Designing a minibinder for a Lipomyces globin

The target is a globin domain-containing protein from Lipomyces: MAVADPITISLTTDEIALVQDSWAEATTPNAANGDEPATAIASILYNGLFSLHPELKELFDDINSQSASLGAVLGVAIGALSDIESITPALESLGKLHGRIPSVQPEHFDVVGKILIATLSDKFGEKWTLELQTPWVKVYAYVSGRIVASMLAVRDANV

The starting binder is: QEKLFRYFRKMTTSELVEMLEEMARDFDENAPSMSDEEVEEKYSEISALLMVLAESMLEDRRSQ

In silico complex, binder last:
């Protein structure tokens, strides 16, 4: 098996601040909506995934606890962008966990990524610029890439 | 579990990051020998920690 280059991320200090500030804004509690900001985003992502892949919904119906973990993973990675290596082992552990769920596929993470960007674009409207989108795409690619690589490695060892 | 959340919420963001690193390392060392039930329990513990850590990071940023 050929060894792939390590998955890495390179963001400027300004790009880190843009992602962290927009995440904090996107997850700010709204008094009218009752305040589940990171869980609310995770619910939107999972509902979008299930709309496109309904076969996953029954697998994840015991999974109301799982929707909180996606929002939490994103929040932790975003909060740790200045020292992302501190949480990369946790991303790899999560990948190993996903490797024990045979129906989860790499393409599902791509779908979630597209829904995330669309959700943020809708939320920020005209404030959603290419300058803001570019670092967000890099962050999600890093998070999902570490999880997927670890997930596939576990499955290949068990087949 | 509410007991885990109360425990983690007493910790600083730095302490939570250190604990996350320790739990991930422990999981990686032991995962090949763990049953599915043990993996599920570890996942629940890591998930609780991640939820509190994400809250703590947002609170720190908003408090600046």
């Amino acid at each position: 098996m050929a060894v792939a280059d390590p998955i890495t991320i390179s963001l400027t200090t300004d790009e880190i601040a843009l992602v962290q500030d927009s995440w904090a804004e996107a997850t700010t509690p709204n008094a009218a909506n009752g305040d589940e900001p990171a869980t609310a985003i995770a619910s939107i992502l999972y509902n979008g995934l299930f709309s496109l892949h309904p076969e996953l919904k029954e697998l994840f119906d015991d999974i109301n606890s799982q929707s909180a973990s996606l929002g939490a993973v994103l929040g932790v990675a975003i909060g740790a962008l200045s020292d992302i290596e501190s949480i990369t082992p946790a991303l790899e552990s999560l990948g190993k966990l996903h490797g024990r769920i045979p129906s989860v596929q790499p393409e599902h993470f791509d779908v979630v990524g597209k829904i995330l960007i669309a959700t943020l674009s809708d939320k920020f409207g005209e404030k959603w610029t290419l300058e803001l989108q570019t670092p967000w795409v890099k962050v999600y690619a890093y998070v999902s890439g570490r999880i997927v690589a670890s997930m596939l490695a576990v499955r290949d060892a068990n087949v | 579990q509410e007991k885990l959340f109360r425990y983690f919420r007493k910790m600083t963001t730095s302490e939570l990051v250190e604990m996350l690193e320790e739990m991930a390392r422990d999981f990686d060392e032991n995962a090949p020998s763990m049953s599915d039930e043990e993996v599920e329990e570890k996942y629940s513990e890591i998930s609780a920690l991640l939820m509190v850590l994400a809250e703590s990071m947002l609170e720190d940023r908003r408090s600046q």

All structures and outcomes here are computed predictions, untested by experiment.

Q: How do the binder edits A to K at position 24 and L to I at position 58 look for binding?

A: Very poor; predicted binding deteriorates sharply. In the starting design, our incumbent, binder A24 sits against target P89 and A90, and binder L58 against the target's own A24. The mutant cannot be placed reliably, so contacts cannot tell us which edit is responsible.

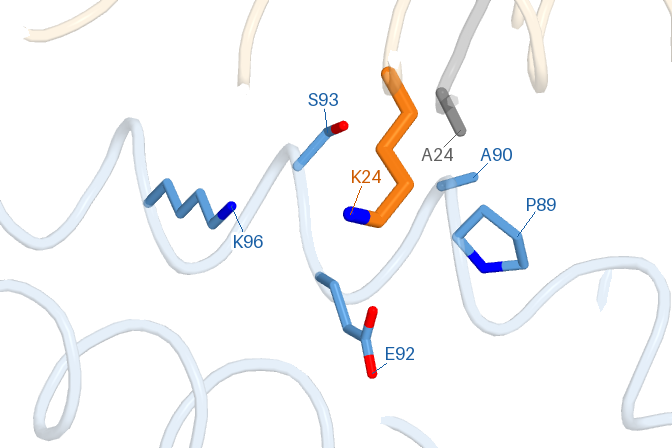
A to K at position 24 near target P89, A90 and S93, with the old side chain gray, the new one orange and target residues blue. The close-ups each come from a single predicted structure, whose polar contacts are dashed; a bond that most other predictions lack is treated as absent in the text.

Q: Evaluate F to M at position 27 with M to I at position 57: better binder, worse binder, or equivalent?

A: Worse binder, by prediction. Position 27, in the binder's second helix, keeps target S93 and L97 but loses K96. Position 57, in the third helix, keeps target V76 but loses G79 and A80, perhaps because isoleucine lacks methionine's reach. Binder D28 also loses its hydrogen bond to target S93.

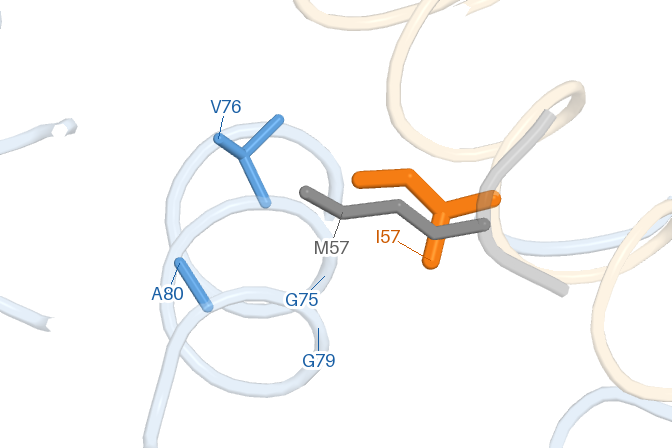
M to I at position 57, beside target V76, G79 and A80.

Q: With D to E at position 28 and R to M at position 62, does the mutant still hold onto the target as well as before?

A: No, it is predicted to hold on less well. Binder E28 preserves the hydrogen bond to target S93 and the salt bridge with K96. Binder R62 made hydrogen bonds to target A24 and T27, which methionine's side chain cannot replace, a plausible source of the loss.

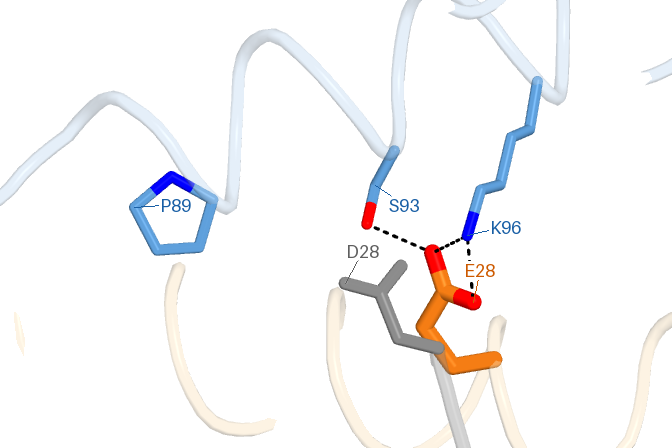
D to E at position 28, beside target S93 and K96.

Q: How do A to N at position 24 and F to H at position 27 look for binding?

A: Very poor; modelled binding falls steeply, and no trustworthy pose emerges. Both edits add polarity where the binder met target P89, A90 and L97, which may suit these nonpolar neighbours badly.

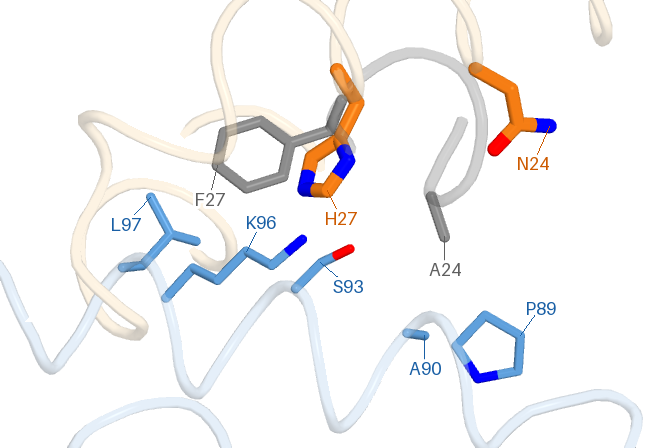
A to N at position 24 and F to H at position 27, laid onto the incumbent's pose near target A90, S93 and L97.

Q: Evaluate A to M at position 31 with S to E at position 47: better, worse, or equivalent?

A: A better predicted binder, and the new incumbent. Binder A31 made a backbone hydrogen bond to target R100; M31 instead lies against target K96. Binder S47 only grazed target S69, whereas E47 hydrogen-bonds to it. The longer side chains seem to outweigh the losses, which include binder F27's contact with K96 and binder M34's bond to R100.

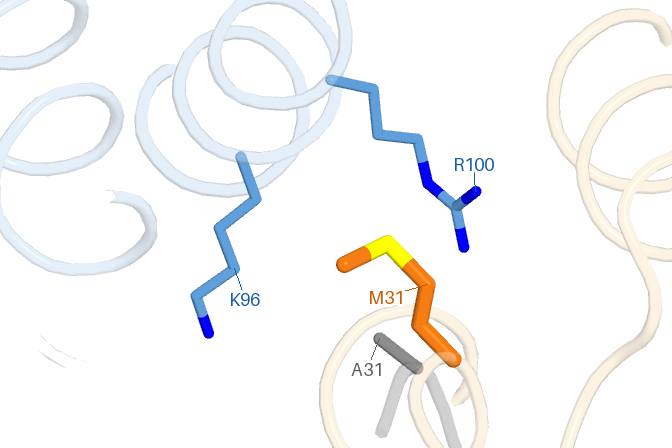
A to M at position 31, beside target K96 and R100.

Q: With Y to G at position 43 and R to H at position 61, does the mutant hold on as well as before?

A: Yes, and even better in the prediction, so both edits carry forward. Glycine gives up the tyrosine's contacts with target L94 and L97. Binder H61 still touches target Q20, without arginine's hydrogen bond, and trades the salt bridge with target D21 for a hydrogen bond. These changes, mostly losses, do not explain the gain.

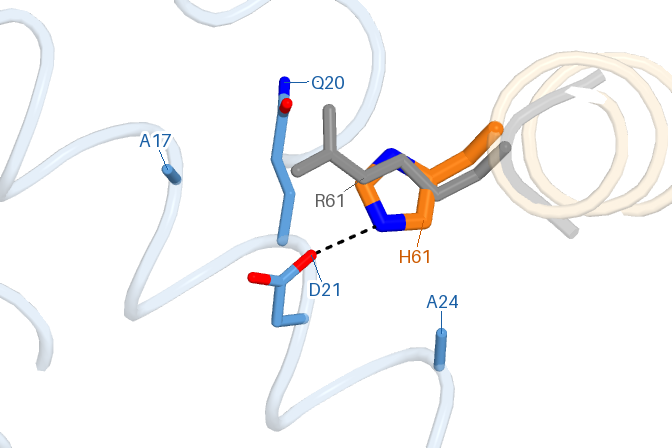
R to H at position 61, beside target Q20 and D21.

Q: How do V to I at position 17 and E to R at position 40 look for binding?

A: Unremarkable, with predicted binding about unchanged, so the incumbent stays. Either side chain at position 17 just brushes target S86, and neither at position 40 engages the target steadily, which probably explains why even a charge reversal is tolerated.

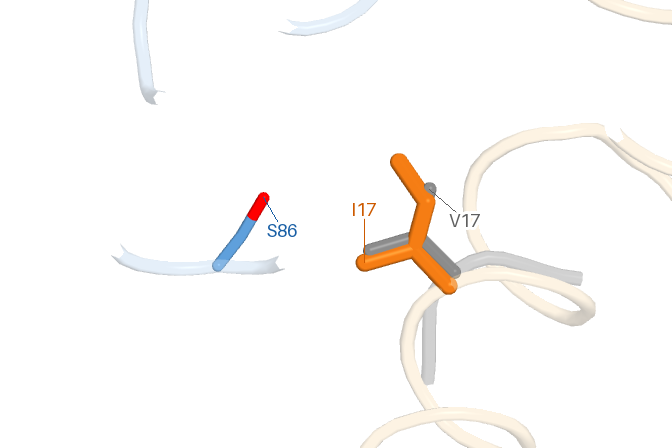
V to I at position 17, beside target S86.

Q: Evaluate L to Y at position 50 with L to F at position 53: better, worse, or equivalent?

A: A far worse binder, as computed. Both third-helix leucines rest against target V76, and binder L50 also meets target L94. Aromatic rings may be too bulky here, though the mutant has no dependable pose to confirm it.

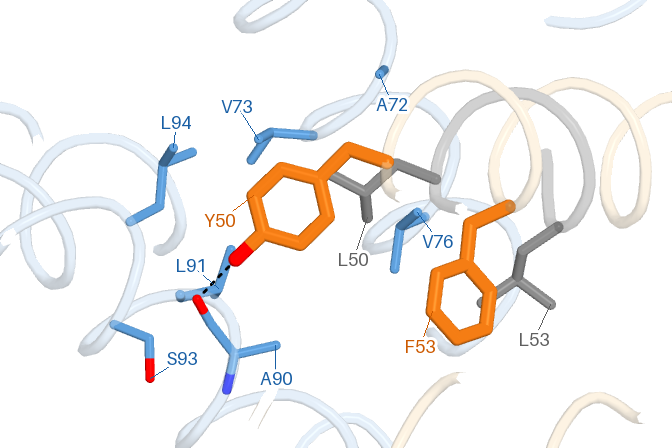
L to Y at position 50 and L to F at position 53, near target A72, V76 and L94.

Q: With F to W at position 27 and E to D at position 40, is the target held as well as before?

A: No, the expected hold is weaker. Binder W27 keeps target L97 but loses S93. Position 40 still makes no lasting contact, so the larger ring is the likelier cause.

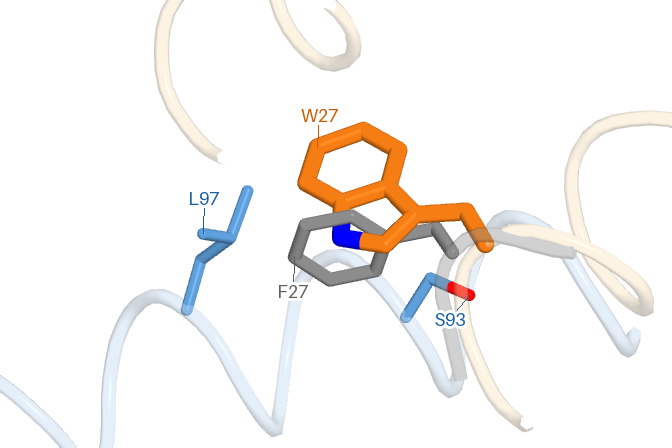
F to W at position 27, beside target S93 and L97.

Q: How do L to M at position 20 and E to Y at position 47 look for binding?

A: Unremarkable; modelled binding is about the same, and neither edit is kept. Binder M20 covers target I87 and A90 as leucine did. Binder Y47 keeps target S69 and adds L94, and backbone bonds to target R100 return, while binder E21 leaves target S86. Added contacts need not mean a better design.

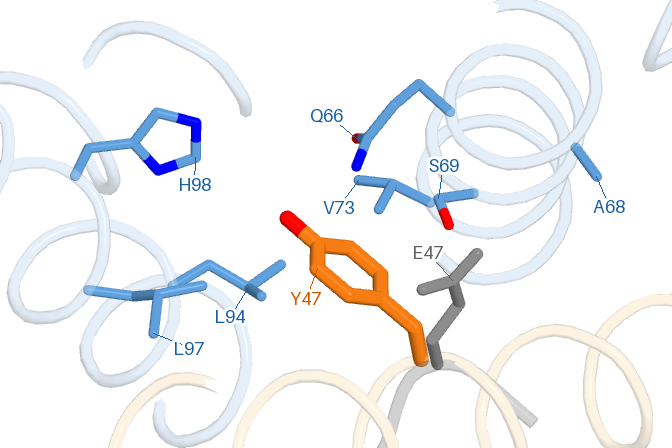
E to Y at position 47, near target S69 and L94.

Q: Evaluate F to Y at position 27 with H to K at position 61: better, worse, or equivalent?

A: A much worse predicted binder. Binder Y27 retains target S93 and L97, and binder K61 forms a salt bridge with target D21 in place of histidine's hydrogen bond. Elsewhere, the binder loses a contact with target S86 and a backbone bond to S93, but the contacts hardly explain so large a drop.

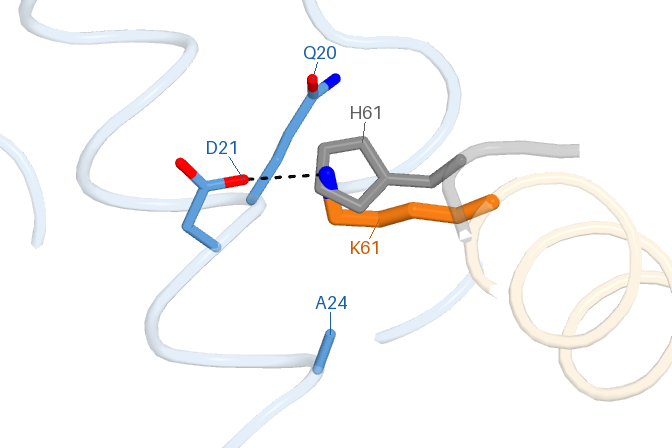
H to K at position 61, beside target Q20, D21 and A24.

Q: With F to L at position 27 and H to N at position 61, does the mutant keep its grip?

A: No, its computed grip is far weaker. Binder L27 still meets target S93 and L97, but N61 lets go of target Q20 and D21, perhaps because asparagine is too short. Interactions with target T27, S86 and I87 also lapse, although backbone bonds to R100 reappear.

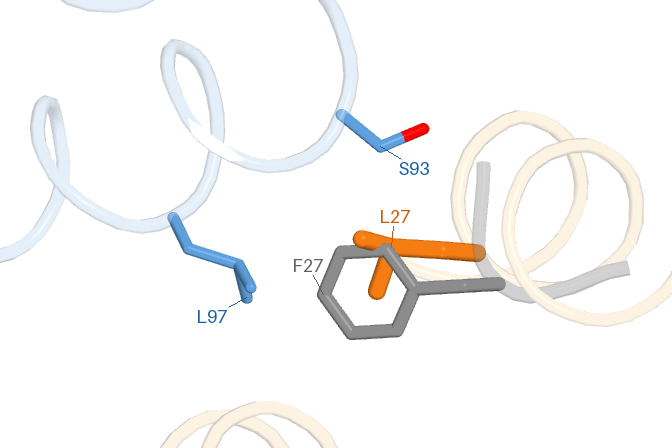
F to L at position 27, beside target S93 and L97.

Q: How do E to H at position 47 and A to I at position 54 look for binding?

A: Very poor; predicted binding deteriorates greatly, and the mutant's placement is uncertain. Binder E47 touched target S69, and binder A54 nestled against target A72 and G75. Since position 47 has accommodated tyrosine, crowding by isoleucine is the more plausible explanation.

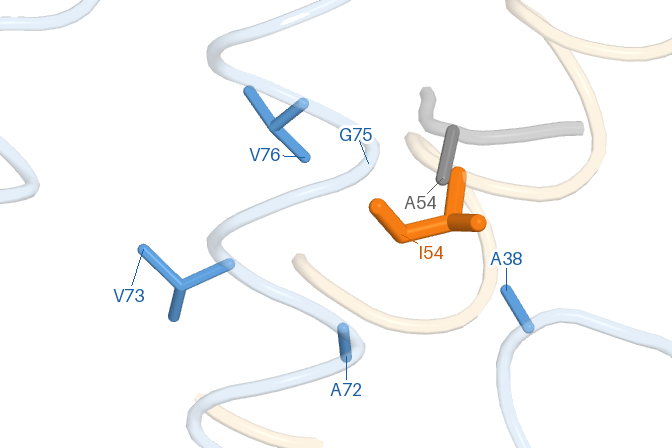
A to I at position 54, near target A72, G75 and V76.

Q: Evaluate E to N at position 21 with I to F at position 46: better, worse, or equivalent?

A: Better binder, as modelled, and it becomes the incumbent. Binder E21 leaned on target S86; N21 hydrogen-bonds to its backbone. Binder I46 had no stable contact, but F46 reaches target L94 and L97, the hydrophobic pair that binder Y43 once covered. Binder M31 also gains target V154. Either edit, or both, could be responsible.

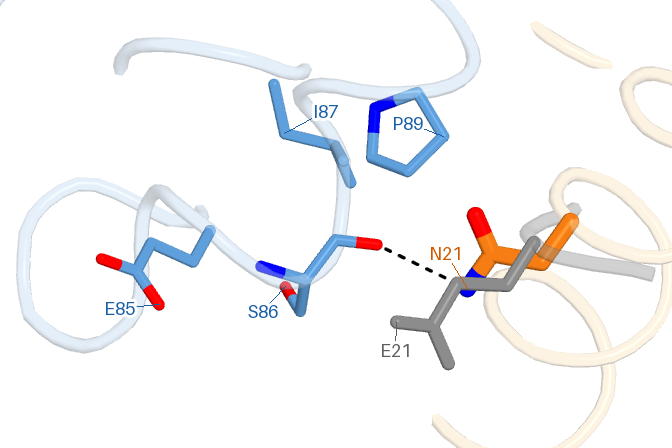
E to N at position 21, beside target S86, I87 and P89.

Q: With V to A at position 17 and L to F at position 58, does the mutant hold on as well as before?

A: No, it is predicted to hold on less well. Binder A17 loses valine's faint touch on target S86 and I87. Binder F58 keeps target W23 and A24 but exchanges I41 for Q20, I78 and G79, while binder M57 loses target A80. The ring may touch more yet fit less snugly.

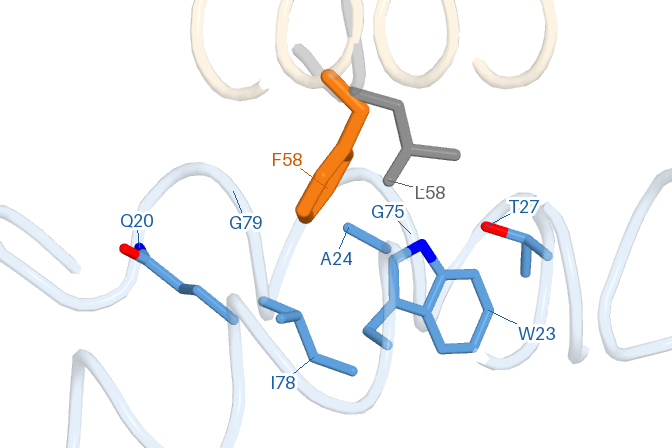
L to F at position 58, near target Q20, W23, A24 and I78.

Q: How do E to K at position 55 and L to M at position 58 look for binding?

A: Poor; computed binding deteriorates. Binder E55 only skimmed target P37 and A38, whereas K55 forms a salt bridge with target E36. However, binder M58 loses target I41, as phenylalanine did, and binder L50 loses target A72 and L94. The charge pair apparently cannot repay the lost packing.

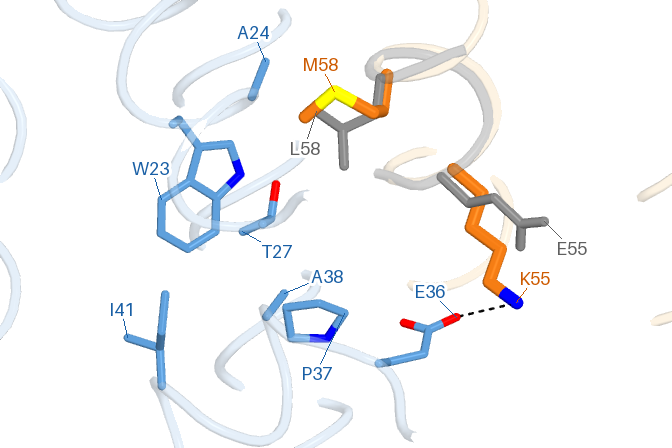
L to M at position 58 and E to K at position 55, near target W23, E36 and I41.

The best design overall carries N21, M31, G43, F46, E47 and H61, and is predicted to bind far better than the start: QEKLFRYFRKMTTSELVEMLNEMARDFDENMPSMSDEEVEEKGSEFEALLMVLAESMLEDHRSQ

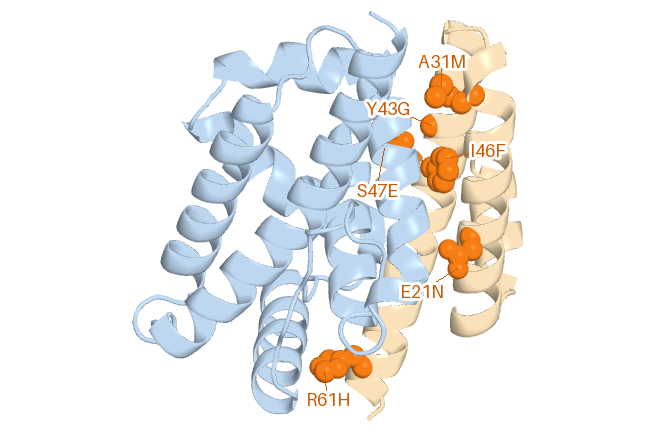
The whole final complex, with the target pale blue, the binder pale orange and side chains that differ from the start as orange spheres.

So what does this target want? The predictions favor a hydrophobic face spread over two binder helices. On the second helix, L20 or methionine covers target I87 and A90, and F27 meets target S93, K96 and L97. On the third, F46 covers target L94 and L97; L50, L53 and M57 gather around target V76; and L58 fits against target W23, A24 and I41.

Around that face, the predictions favor polar partners: binder N21 for target S86, an acid at 28 for target S93 and K96, D36 for target R100, H61 for target D21, and R62 for the backbone of target A24. Binder M31 and E47 add reach toward target K96 and S69, respectively.

The predictions discourage enlarging the binder's alanines at 24 and 54, putting rings at 50 and 53, and replacing F27, L58 or R62. Because the edits came in pairs, each single-position preference remains an inference.